Designing an antibody Fv against an ATP-binding cassette protein

The starting design is an antibody Fv set against the strands and neighbouring loops of an ATP-binding cassette domain-containing protein from Gammaproteobacteria. All structures and binding effects here are inferred by computation, not observed.

Target: MKLERLRPLLGEPLSLEVPAGCTCFVRGPSGAGKSLLLRAVADLDPNEGEVFVGTLRRSRVPAHRWRRLAGYLPAESHWWEDRVGDHHSHWDLSLLERLGFGAEVLGWQVARLSTGERQRLALARLLSNEPAALLLDEPVANLDSANAERVVGVIRDYQENRRTPILWVSHGSENETTPCRGTLWLKKGRVVKLETAWN

Starting design: VH: QVQLVESGGGVVQPGRSLRLSCAASGFTLNNNVMHWVRQAPGKGLEWVALIIPVLNDTYYSDSVKGRFTISRDNSKNTLYLQLKSLRPDDTAVYYCVGEYITDEGYYLEHWGQGTLVTVSS VL: DIQMTQSPSSLSASIGDRVTITCRASRHVDNDVNWYQHKPGRAPKLLIYEASNLHAGVPSRFSGSGSGTDFTFTISSLQPEDFATYYCQQLGPDSSAFGGGTKVDIK

Modelled complex:
Amino acid sequence: MKLERLRPLLGEPLSLEVPAGCTCFVRGPSGAGKSLLLRAVADLDPNEGEVFVGTLRRSRVPAHRWRRLAGYLPAESHWWEDRVGDHHSHWDLSLLERLGFGAEVLGWQVARLSTGERQRLALARLLSNEPAALLLDEPVANLDSANAERVVGVIRDYQENRRTPILWVSHGSENETTPCRGTLWLKKGRVVKLETAWN
Amino acid sequence: QVQLVESGGGVVQPGRSLRLSCAASGFTLNNNVMHWVRQAPGKGLEWVALIIPVLNDTYYSDSVKGRFTISRDNSKNTLYLQLKSLRPDDTAVYYCVGEYITDEGYYLEHWGQGTLVTVSS
Amino acid sequence: DIQMTQSPSSLSASIGDRVTITCRASRHVDNDVNWYQHKPGRAPKLLIYEASNLHAGVPSRFSGSGSGTDFTFTISSLQPEDFATYYCQQLGPDSSAFGGGTKVDIK
Repeated sequence: MKLERLRPLLGEPLSLEVPAGCTCFVRGPSGAGKSLLLRAVADLDPNEGEVFVGTLRRSRVPAHRWRRLAGYLPAESHWWEDRVGDHHSHWDLSLLERLGFGAEVLGWQVARLSTGERQRLALARLLSNEPAALLLDEPVANLDSANAERVVGVIRDYQENRRTPILWVSHGSENETTPCRGTLWLKKGRVVKLETAWN
Repeated sequence: QVQLVESGGGVVQPGRSLRLSCAASGFTLNNNVMHWVRQAPGKGLEWVALIIPVLNDTYYSDSVKGRFTISRDNSKNTLYLQLKSLRPDDTAVYYCVGEYITDEGYYLEHWGQGTLVTVSS
Repeated sequence: DIQMTQSPSSLSASIGDRVTITCRASRHVDNDVNWYQHKPGRAPKLLIYEASNLHAGVPSRFSGSGSGTDFTFTISSLQPEDFATYYCQQLGPDSSAFGGGTKVDIK
């Protein structure tokens, strides 16, 4: 995944390449622009510059197709139907099991879900689109340690099997087992530090 | 152990130039925002300039803009401040300073001992 | 450039006193204010960052508060080693500014 002079809302242009199978963690204090960067890559807010996933250039891909390719998981998931199962035409039952759910969860009302359950099911829904890149906004922030480990394991296996490039917004304490990684530090919309171990 | 050592200070006449150096050890200039901060005799601290490593963006206080240039040499792990068109009010101890960033904030963590620049006719 | 107006410029205090120093920014700076201790012949030392976070190894008698434009630094019980000059600092992504300093003297 390649960012070319990408300018998020309230940010400065930045360029970054995240190799296939590698994760770039996005860190910085509150208000650094971490979520705005992910939203810019996903083309959800006004922005400038270009993004590539593999050979696909964002400016030459229809917006609805781009948002399936560059899978964005927001910190707070959005649900628009009454029941969980109605949010996607296909659900991977083995993925649901790995996230701590039986198949019966698809019949549950969204209103009865905890914040942690909503987030794990949002990840399952996102991965059902088979995205070519992942944009993860604090995917484990509201989870207990057991469920955080389930989510990290699922993301790691998805990345290994598909060589998925990932941008991962986190506080950095829960996630340092990937061998190909970098950390991008933001300060009020500006990249101030980049540490990489891409090989 | 982080160590920043400034050099290149001295006595110069107004209108002349100097180049200050800061040798870093235990701290990589390539990965961290670096600053110059000065203190005139009997005065407080004054921020002078910063350099951001990723894009080599440089920023200056209004008091030195257009006269001073901050730069670095990553192969030598050395920060520079080129002082041009020096004035008597540029007389100060000049500190090389390393910035740290965390998830909670950012601050000036590592300071050198300083090098004295005296601009006197 | 942002201006940081620090007061008082000096004060005299006894061991055990509560010391309060204020800083006002010329515009809104969120909580981007740090506090440093500076002793003659030594490099400045960070005490407080982002208005209220205590730096590692700094005694708990030091504290900071505020946001926006008005910031406060407090020493709850002054110790002999605390006689120094204190500075507030605004630190942004592309600029910085220090307050004029507060000299804390023995009296």

Numbering is sequential along each chain, and residues without a VH or VL label are the target's. Acidic binder residues meet a basic surface: VH D103 pairs with R27, VH E99 with K187, VL D30 and VL D32 with K188, and VH D57 and VL D94 with R190. VH V33 and VH I52 rest against V192, and VH I101 against P29 and W185.

With Y to W at VH position 59 and G to N at VH position 105, is binding tightened or loosened? Greatly loosened, by the look of the prediction. VH Y59 hydrogen-bonds to R190 and VH G105 grazes P29, but the variant cannot be placed reliably. Losing the tyrosine hydroxyl or the flexible glycine could be responsible.

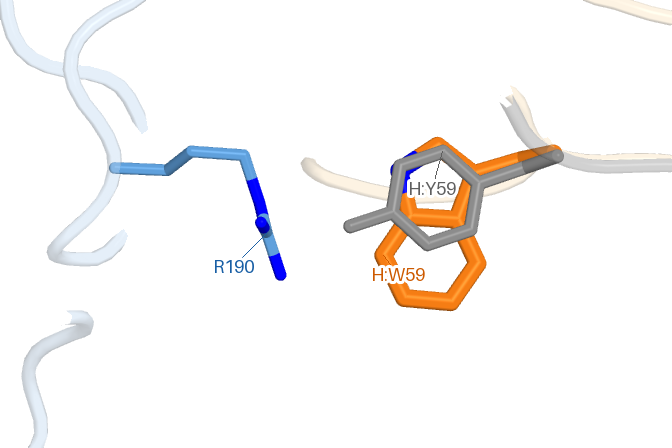
Y to W at VH position 59 near R190, laid onto the earlier pose, with the old side chain gray, the new one orange and target residues blue. Dashes in these pictures mark polar contacts in a single prediction; the text follows the consensus of the predictions, so the two can differ.

Does T to K at VH position 102 raise binding? It doesn't; predicted binding drops sharply. The threonine only brushes G28, P29 and W185, yet with lysine no dependable pose emerges. Such light contacts do not explain the drop.

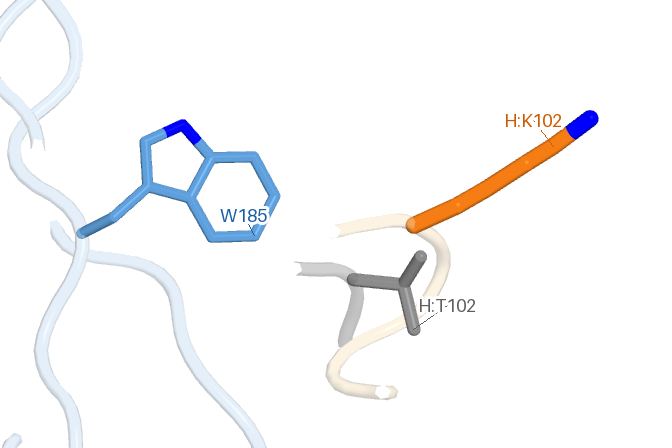
T to K at VH position 102 near W185, laid onto the earlier pose.

Does a variant with N to D at VH position 31, V to I at VH position 33, Y to E at VH position 100 and L to I at VL position 91 gain or lose affinity? It gains predicted affinity and becomes the running best. VH D31 extends the asparagine's light contact with K193 and L194 to V192 and E195, while VH I33 keeps the packing on V192. VH position 100 still makes no steady contact. VL I91 now grazes K187, which VL P93 no longer packs against. Added negative charge may suit this basic surface, but no single mutation can be credited.

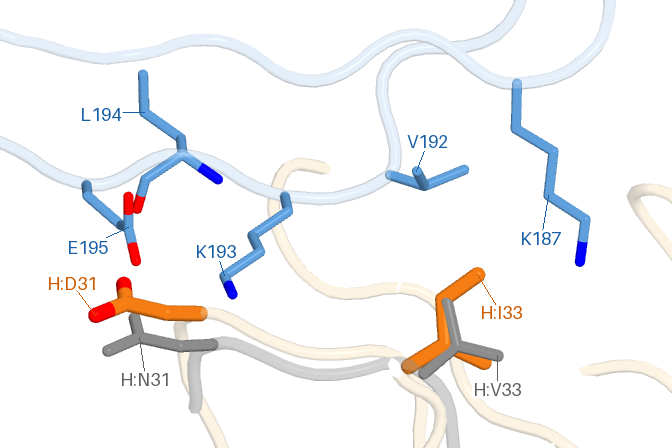
N to D at VH position 31 and V to I at VH position 33, with K187, V192, K193 and E195.

Does binding rise after V to A at VH position 54? No, it stays about flat in the prediction, and valine is kept. Valine packs on V191; alanine reaches both V191 and V192, while VH P53 loses its packing on V192. The changes may cancel.

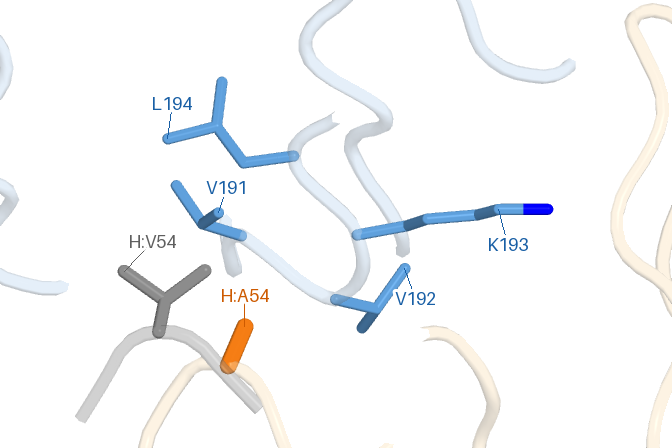
V to A at VH position 54, beside V191 and V192.

With P to Y at VL position 93, is binding tightened or loosened? Seemingly neither, as modelled, so proline stays. Proline lies against K188 and tyrosine against R190. Either ring can rest on a long basic side chain, which may make this an even trade.

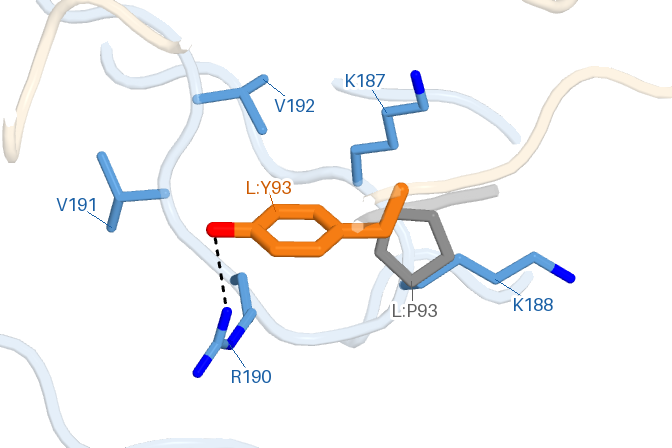
P to Y at VL position 93, with K188 and R190.

Do I to Y at VH position 101 and E to S at VH position 104 raise binding? They don't; computed binding is far weaker. VH I101 nestles against P29, W185 and K193, and VH E104 just touches P29, whereas the variant's placement is uncertain. A rigid aromatic ring may not fit the isoleucine's space, though the lost charge could also matter.

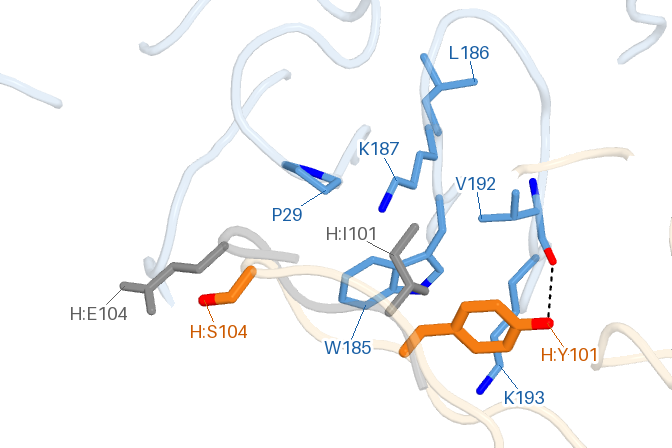
I to Y at VH position 101 and E to S at VH position 104, with P29, W185 and K193.

Take four VH mutations: I to W at position 33, Y to S at position 59, E to K at position 104 and Y to R at position 106. Does this variant gain or lose affinity compared with the running best? It loses much of its predicted affinity. No trustworthy pose remains to replace the contacts of VH I33 with V192, VH Y59 with R190, VH E104 with P29, and VH Y106 with P29 and K187. Crowding at V192, a missing hydrogen bond and positive charge near K187 are all plausible causes.

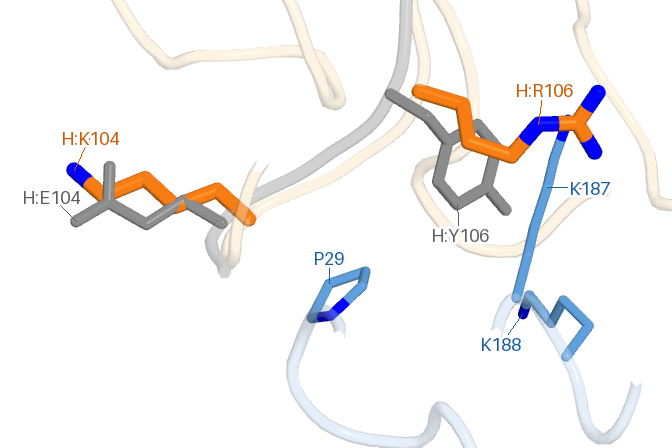
Y to R at VH position 106 and E to K at VH position 104, near P29 and K187, laid onto the earlier pose.

Does binding rise after T to K at VH position 102, this time on the current running best? Yes, it is predicted to rise, and lysine is carried forward. Like threonine, it only skims G28, P29 and W185. Elsewhere, VH D31 forms a salt bridge to K193 as VH N32 loses its hydrogen bond there. VH V54 and VH I101 gain packing on V192, while VH P53 loses it and VH I101 leaves P29. The benefit seems indirect and, given the earlier drop, may depend on the mutations adopted in between.

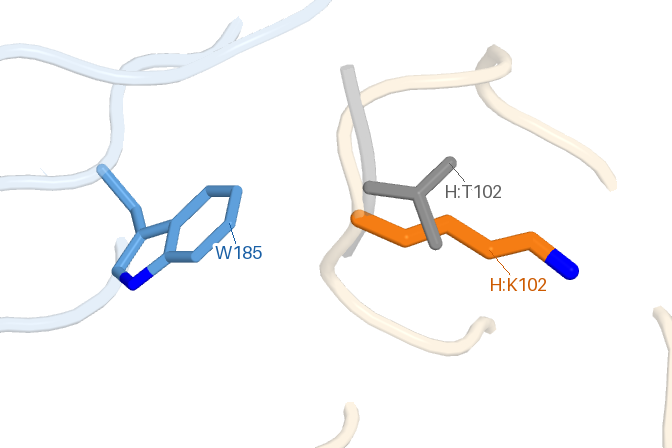
T to K at VH position 102, beside W185.

With P to W at VH position 53 and P to E at VL position 93, is binding tightened or loosened? Much loosened, by the look of the model. VH W53 gives up the proline's faint contact with V192, while VL E93 still packs on K188. VH D31 and VH V54 lose their hold on K193, and VH I101 shifts from V192 to P29. New contacts from VH L55 to R190 and VL D30 to K188 apparently cannot compensate. Removing either proline may reshape a loop.

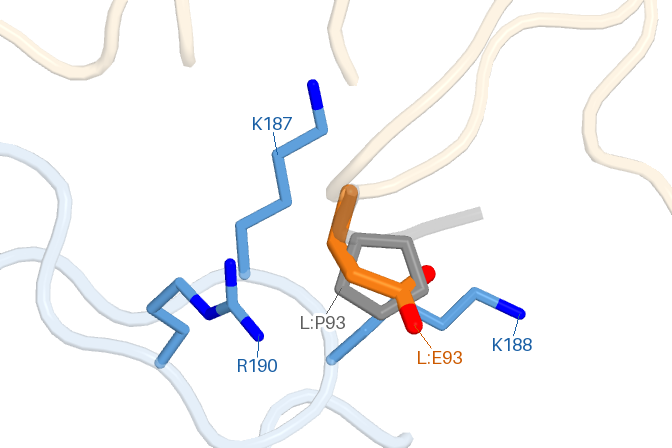
P to E at VL position 93, with K187, K188 and R190.

Do P to Y at VH position 53 and E to D at VH position 99 raise binding? They don't; expected binding falls steeply. VH P53 grazes V192 and VH E99 pairs with K187, but the variant has no convincing placement. The shorter aspartate may not reach K187, or the loop may need its proline.

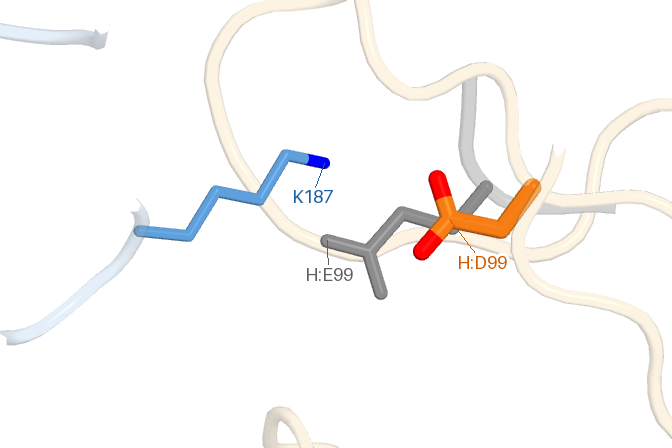
E to D at VH position 99, with K187.

Does a variant with VH mutations I to V at position 33, P to A at position 53, K to I at position 102 and L to F at position 108 gain or lose affinity? It loses heavily in the prediction. In the running best, VH I33 packs on K187 and V192, VH P53 and VH K102 touch the target lightly, and VH L108 makes no steady contact. The variant's pose is unresolved and the cause unclear, although this is another loss involving VH P53.

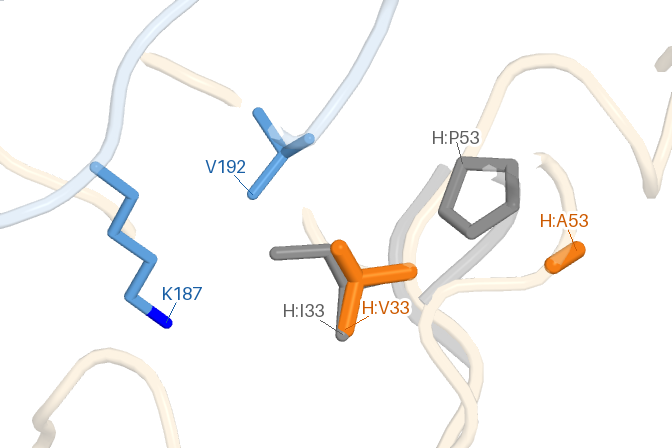
I to V at VH position 33 and P to A at VH position 53, near K187 and V192, laid onto the earlier pose.

Does binding rise after I to P at VH position 33? No, it is predicted to fall a long way. Isoleucine rests against K187 and V192, while the proline variant settles into no reliable pose. Proline has less reach and constrains the backbone, so it probably disrupts this packing.

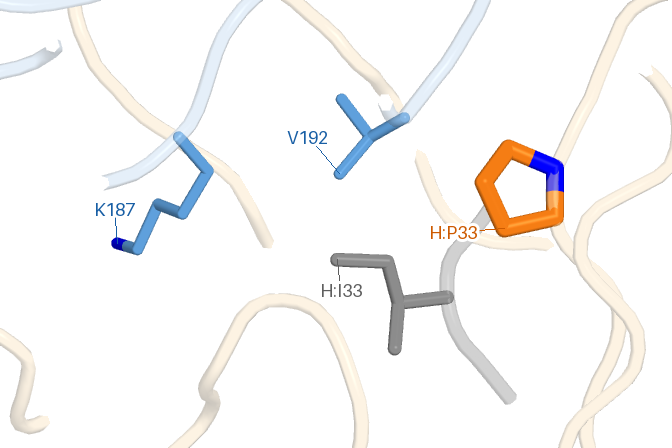
I to P at VH position 33, with K187 and V192.

With V to A at VH position 54 and E to D at VH position 109, is binding tightened or loosened? Tightened, as modelled, and both enter the running best. Alanine keeps the valine's packing on V191 and V192, gives up K193, and adds a hydrogen bond between its backbone and that of V192. A smaller side chain may let the backbones approach. However, alanine alone was neutral on an earlier design, so it cannot take sole credit, even though neither residue at VH position 109 contacts the target steadily.

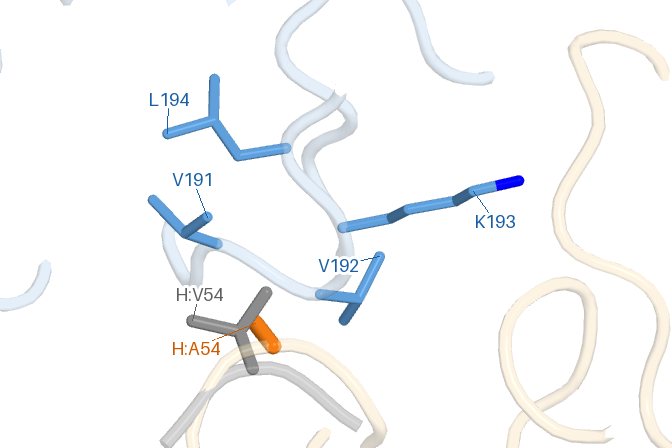
V to A at VH position 54, with V191, V192 and K193.

Do the VH mutations D to E at position 31, I to P at position 52, A to F at position 54 and Y to M at position 106 raise binding? They don't; predicted binding is far lower. All four alter contacting residues: VH D31 pairs with K193, VH I52 and VH A54 lie on V192, and VH Y106 packs on P29 and K187 and hydrogen-bonds to the L186 backbone. The variant's position is too uncertain to read. Phenylalanine may force the backbones apart and methionine lacks the tyrosine hydroxyl, but neither effect is isolated.

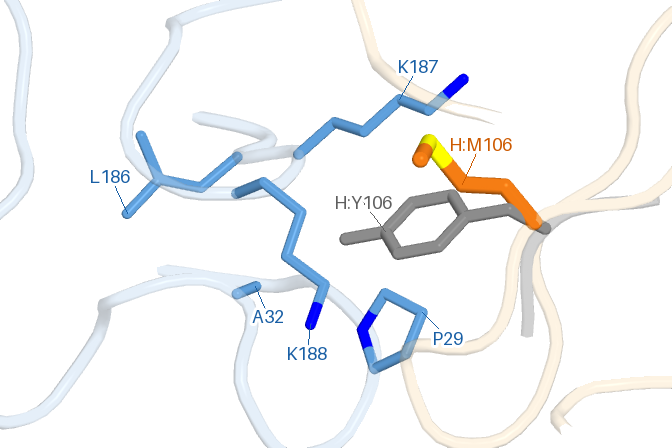
Y to M at VH position 106, near P29, L186 and K187, laid onto the earlier pose.

The best design overall carries VH D31, I33, A54, E100, K102 and D109, plus VL I91. It is predicted to bind far better than the start, with moderate confidence in its interface.

Final design: VH: QVQLVESGGGVVQPGRSLRLSCAASGFTLNDNIMHWVRQAPGKGLEWVALIIPALNDTYYSDSVKGRFTISRDNSKNTLYLQLKSLRPDDTAVYYCVGEEIKDEGYYLDHWGQGTLVTVSS VL: DIQMTQSPSSLSASIGDRVTITCRASRHVDNDVNWYQHKPGRAPKLLIYEASNLHAGVPSRFSGSGSGTDFTFTISSLQPEDFATYYCQQIGPDSSAFGGGTKVDIK

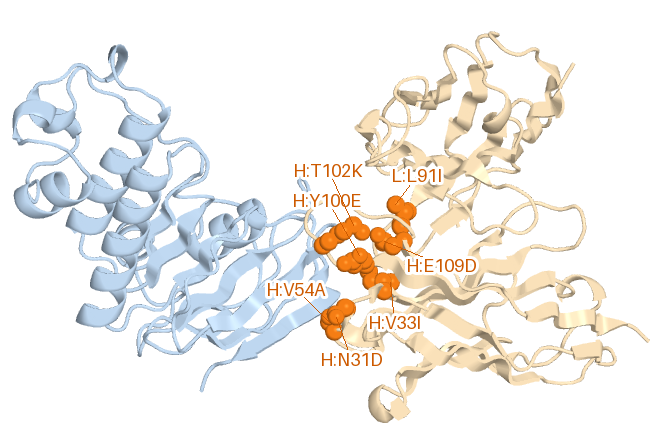
The final complex, with the target pale blue, the binder pale orange and side chains that differ from the start as orange spheres.

The predictions favor acidic partners for the target's basic residues: VH D31 for K193 (despite nearby E195), VH E99 for K187, VH D103 for R27, VL D32 for K188 and VL D94 for R190. Around V192 they favor aliphatic side chains, with isoleucine at VH positions 33, 52 and 101 and a small residue at VH position 54. Tyrosines at VH positions 59 and 106 supply hydrogen bonds to R190 and the L186 backbone. Lysine at VH position 102 helps only in a suitable background, and VL position 93 accepts proline or tyrosine.

The predictions disfavor proline at VH position 33. They also caution against replacing VH P53, putting large aromatics near V192 or W185, and adding positive charge near K187, though these cautions rest on variants with several mutations at once.